# Substitutions in a minibinder against ribosomal protein eS6

The starting design was an 85-residue minibinder that laid its β-sheet against small ribosomal subunit protein eS6 from *Thermoplasma volcanium*. All structures and outcomes here are computational predictions, untested by experiment.

Target sequence: MANSLAIIADPKTGKTYKREIPSERMSSLIGRKIGEEVDGVFFDLVGYKMKITGGSSVDGFAMRPDLQTQGKKQILVKYTSGYRGKNGIRKRITARGSIIGSDITQINLKITQYGPTPIEEKKDDQQA

Starting binder: GELVKDIRVKYRKGDYAFSEVKLPDGRYVRVTLNKRNGRAFAWLFDKDFDQLDMEPFEIKDYDNRIRAFFGGIGFEVDPEDIFRN

Binder Phe41 and Trp43 covered a glycine-rich target stretch between Gly55 and Ala62, while binder Tyr11, Phe18, Glu20 and Arg30 met the target's strands. In a binder loop, Phe49 rested around target Pro11, and Asp50 formed salt bridges with target Lys51 and Lys110.

## R39Q/F69S

Binder Arg39 lay against target Gly60 and hydrogen-bonded to its backbone, while Phe69, in the binder's helix, grazed target Ser81. The double mutant ranked far lower than the start. Gln39 lost the hydrogen bond, Ser69 bonded to the backbone of target Gly82 and Tyr83, and the binder shifted. Either substitution could have been responsible.

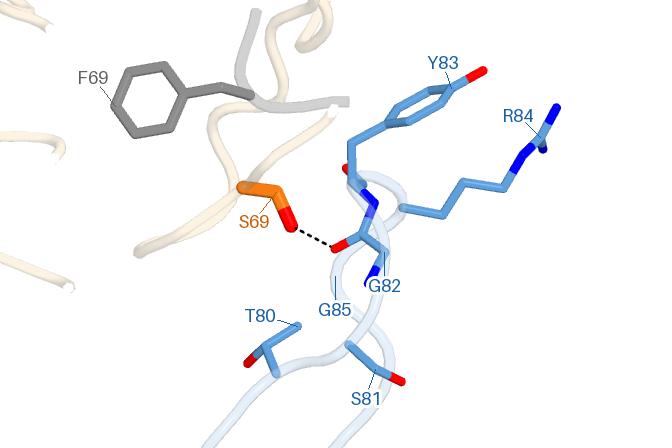
F69S near target Thr80 through Gly85, with the old side chain gray, the new one orange and target residues blue. Throughout, dashed lines are the polar contacts of just the one model drawn; the text follows the consensus of the predictions, so the two can differ.

## F18V/N64R

Phe18, on the binder's second strand, sat against target Ile7 and Thr16; binder Asn64, in the helix, had no lasting target contact. This mutant scored above the start and became the parent sequence.

Val18 only brushed target Leu5, Ile7 and Gln106, and Arg64 found no steady partner, but binder Thr32 and Trp43 now engaged target Gln106. The smaller valine may have let the sheet settle closer, although neither substitution was tested alone.

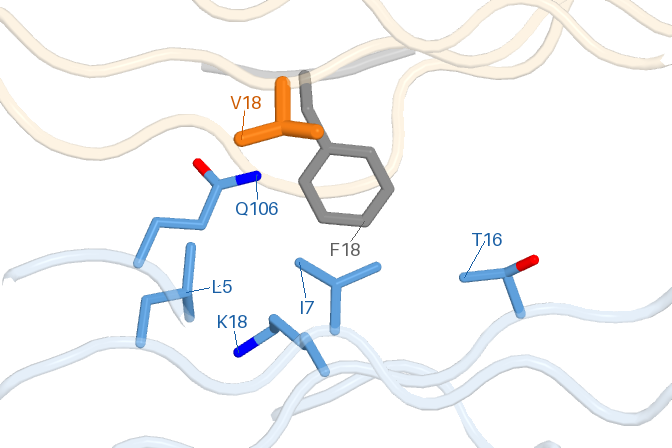
F18V with target Leu5, Ile7, Thr16, Lys18 and Gln106.

## E20Q

Binder Glu20, also on the second strand, touched and hydrogen-bonded to target Thr16. With glutamine, the modelled interface deteriorated. A bond to Thr16 survived, but binder Tyr16 and Thr32 lost theirs to target Gln106. A carboxylate may be a better acceptor here than a neutral amide.

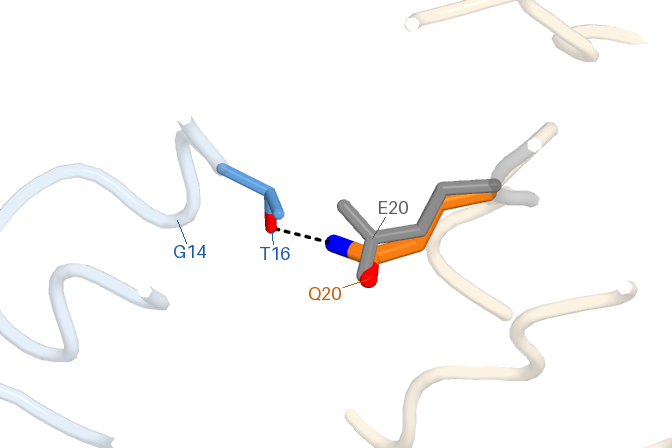
E20Q beside target Gly14 and Thr16.

## G72I

Gly72, in the binder's helix, made glancing contact with target Arg84. Isoleucine ranked lower than the parent sequence. It reached target Gly82, while binder Tyr16 lost target Leu5 and Gln106, suggesting that its branched bulk disturbed the fit elsewhere.

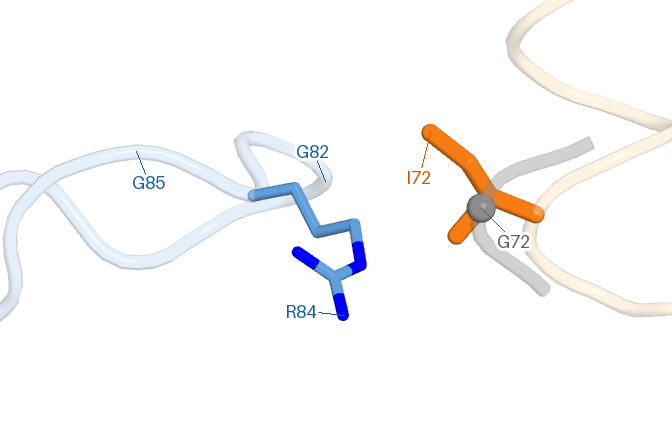
G72I with target Gly82, Arg84 and Gly85.

## E55T

Glu55, on the binder's fifth strand, only skimmed target Ser81. Threonine was predicted to be severely damaging. It held no steady target contact, and hydrogen bonds from binder Tyr11 to target Glu20 and binder Thr32 to target Gln106 disappeared. The faint original contact does not explain so large a drop.

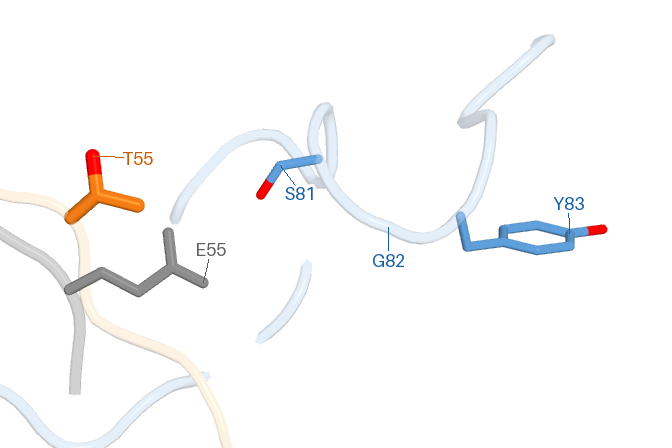
E55T near target Ser81, Gly82 and Tyr83.

## F49Q

The binder's loop residue Phe49 nestled against target Ala9, Asp10, Pro11 and Gly14. The glutamine mutant scored far below the parent sequence and could no longer be placed on the target with confidence. The ring probably acted as an anchor, offering a broad nonpolar face that a flexible amide could not replace.

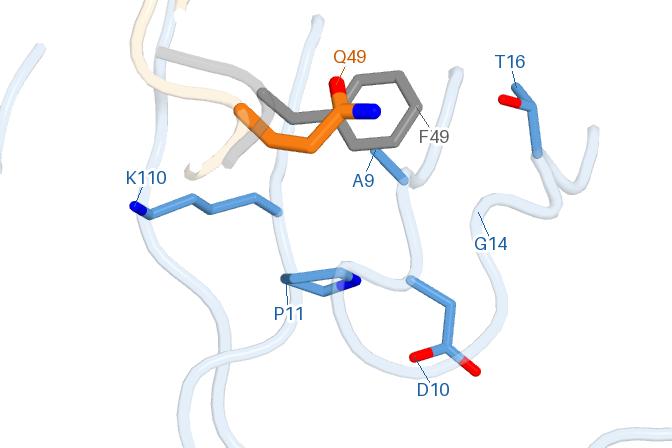
F49Q with target Ala9, Asp10, Pro11, Gly14, Thr16 and Lys110.

## D53S

Binder Asp53, on the fifth strand, lightly touched target Thr80 and Arg84. Changing it to serine lowered the ranking. Ser53 had no persistent partner, and binder Tyr16 and Thr32 lost their bonds to target Gln106. Removing a negative charge near Arg84 may have contributed.

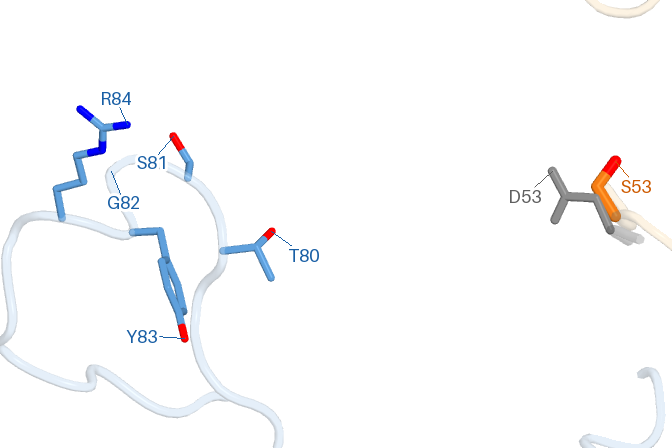
D53S alongside target Thr80 through Arg84.

## P56S

Further along that strand, binder Pro56 grazed target Gly60. The modelled interface improved with serine, and P56S joined the parent sequence. Ser56 lightly touched target Gly60, Phe61 and Ala62, while binder Met54 left Ala62. These contacts hardly explain the gain; replacing proline may have relaxed the strand and restored a useful backbone NH.

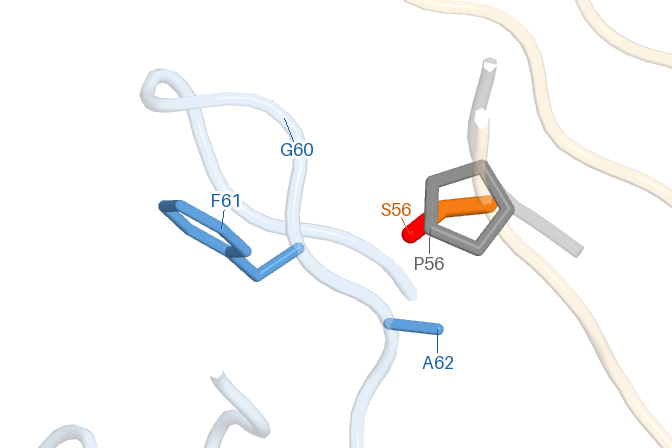
P56S near target Gly60, Phe61 and Ala62.

## W43Y

Trp43, on the binder's fourth strand, spanned target Gly55, Ser56 and Gln106. Tyrosine scored below the updated parent sequence. It hydrogen-bonded to Ser56 but gave up that packing. The broad indole likely covered the backbone exposed at glycine better than a single ring could.

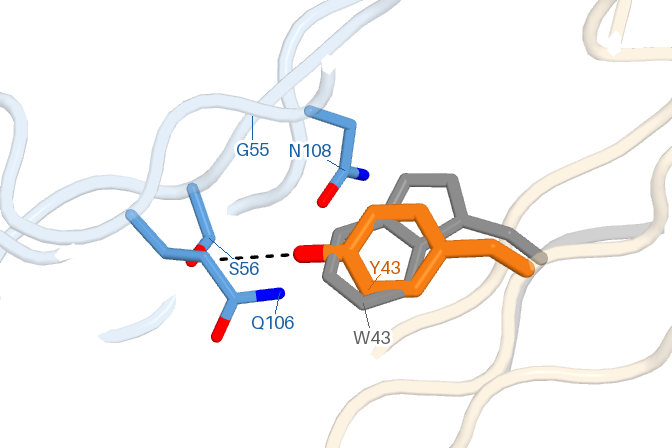
W43Y with target Gly55, Ser56, Gln106 and Asn108.

## K13H

Binder Lys13, on the first strand, formed a salt bridge with target Glu20. Histidine was predicted to be tolerated, ranking about level, and was not kept. It leaned on target Met1 instead, so the salt bridge was apparently dispensable or offset by new contacts, such as binder Glu55 pairing with target Lys91.

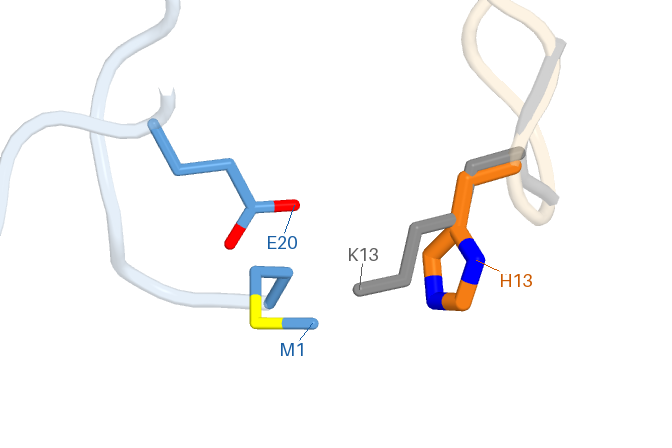
K13H with target Met1 and Glu20.

## N37V

From a binder loop, Asn37 hydrogen-bonded to the backbone of target Val58. Valine left the ranking essentially unchanged, and the parent sequence stood. Its side chain cannot make that bond and merely brushed target Val58, Asp59 and Gly60. The bond may have been worth little in competition with water.

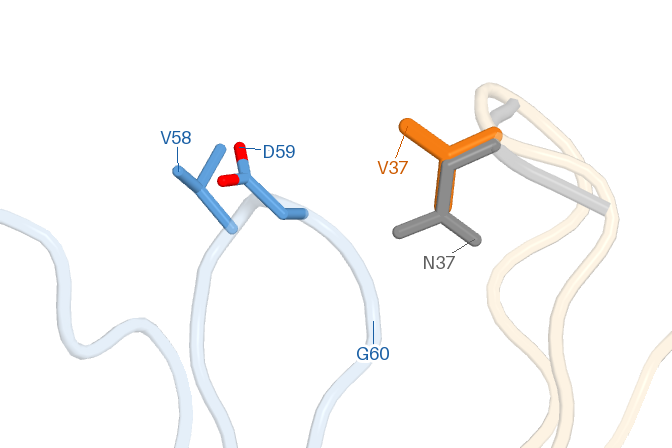
N37V beside target Val58, Asp59 and Gly60.

## R8L/V18L

Binder Arg8, on the first strand, had no stable target contact, while binder Val18 by now rested on target Ile7. Together the substitutions ranked lower. Leu8 met the target's tail, Gln126 to Ala128, and Leu18 kept Ile7, but binder Lys10, Tyr11 and Tyr16 lost contacts. Crowding at position 18 would fit the earlier F18V/N64R result, though Leu8 could equally have been the cause.

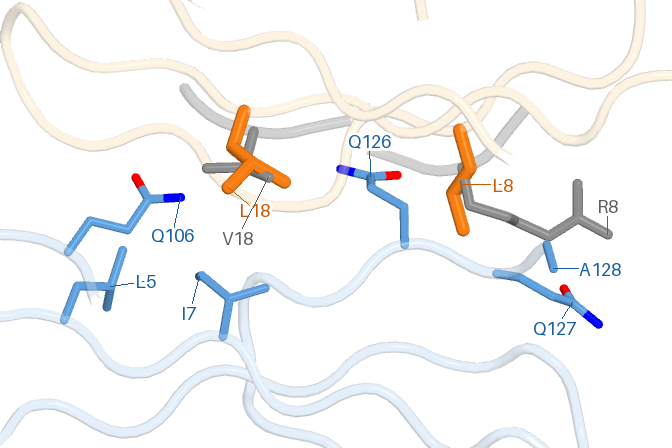
R8L/V18L with target Leu5, Ile7, Gln106, Gln126, Gln127 and Ala128.

## G72N

In this parent sequence, binder Gly72 made no consistent target contact. The asparagine mutant scored about the same and was not carried forward. Asn72 lay against target Tyr83. The site seemed to accept a modest polar side chain more readily than isoleucine, although the two were tested in different backgrounds.

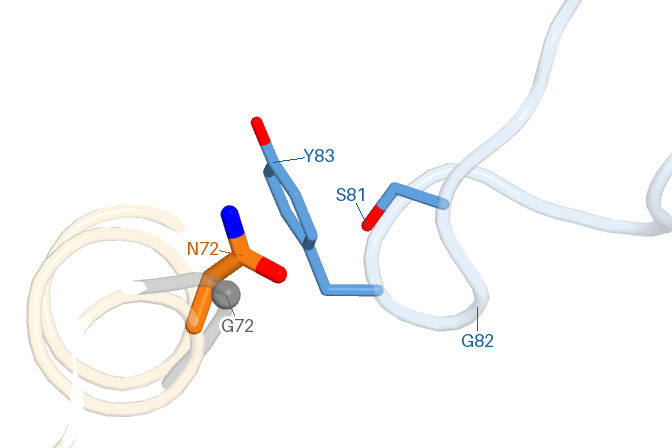
G72N near target Ser81, Gly82 and Tyr83.

## M54Q

Binder Met54, on the fifth strand, leaned against target Arg64. With glutamine the modelled interface held roughly steady, and methionine stayed. Gln54 contacted target Ala62 instead, suggesting that a flexible side chain of similar length could serve despite being polar.

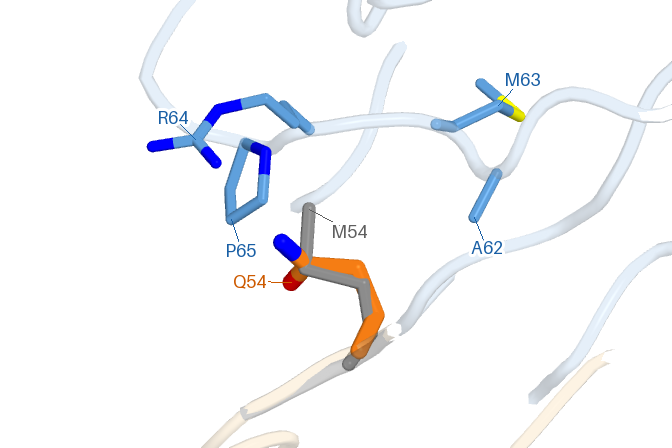
M54Q with target Ala62, Met63, Arg64 and Pro65.

## F41I

Phe41, on the binder's fourth strand, covered target Ser56, Gly60, Phe61 and Ala62. Isoleucine was predicted to be advantageous and was kept. It retained only Gly60 and Ala62, but binder Asn37, Arg39 and Met54 gained contact with target Asp59, Phe61 and Ala62, respectively, as Met54 left target Arg64. A compact β-branched residue suits a strand and may have let its neighbours approach the target loop.

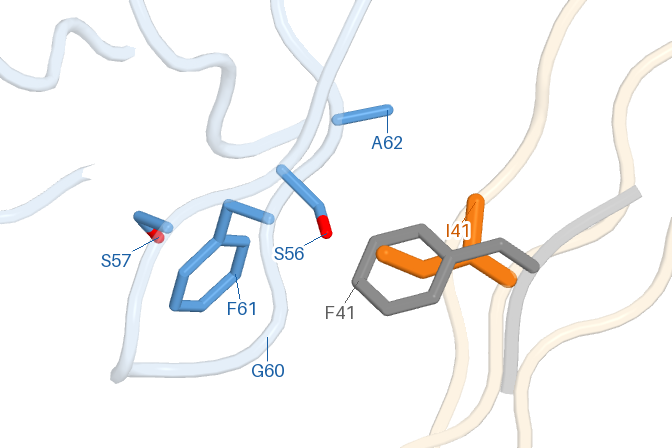
F41I with target Ser56, Ser57, Gly60, Phe61 and Ala62.

## F18V/F41I/P56S/N64R and what the target favors

The best design overall was: GELVKDIRVKYRKGDYAVSEVKLPDGRYVRVTLNKRNGRAIAWLFDKDFDQLDMESFEIKDYDRRIRAFFGGIGFEVDPEDIFRN

It ranked far higher than the start, and its interface was predicted with confidence.

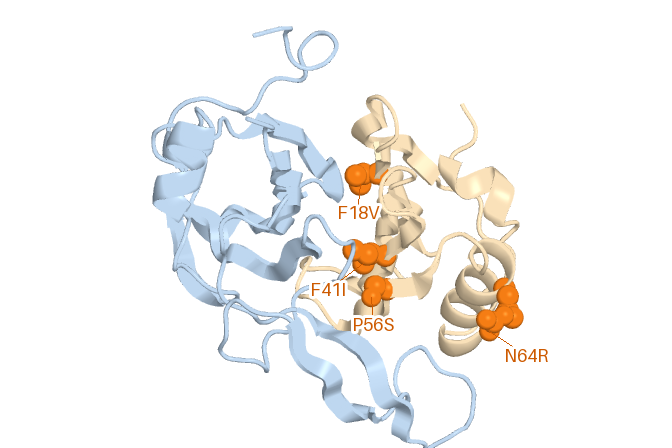
The final complex, with the target pale blue, the binder pale orange and side chains that differ from the start as orange spheres.

The predictions favored large aromatics at two binder positions: phenylalanine at 49 against the patch around target Pro11, and tryptophan at 43 across target Gly55, Ser56 and Gln106. Elsewhere they preferred isoleucine to phenylalanine at binder position 41, and serine to proline at 56. Valine appeared to suit position 18, over target Ile7, though that position never changed alone.

Around this packing, the predictions favored keeping the binder's acidic Glu20, Asp53 and Glu55. The best design also retained binder Arg39 on the backbone of target Gly60, binder Arg30 on target Asn108, and binder Asp50 between target Lys51 and Lys110, none of them tested individually. Binder positions 13, 37 and 54 each tolerated the alternative tried. The changes to avoid, by these predictions, were a polar replacement for Phe49, a smaller ring at 43, neutral residues at 20, 53 or 55, isoleucine at 72, and the pairs R39Q/F69S and R8L/V18L.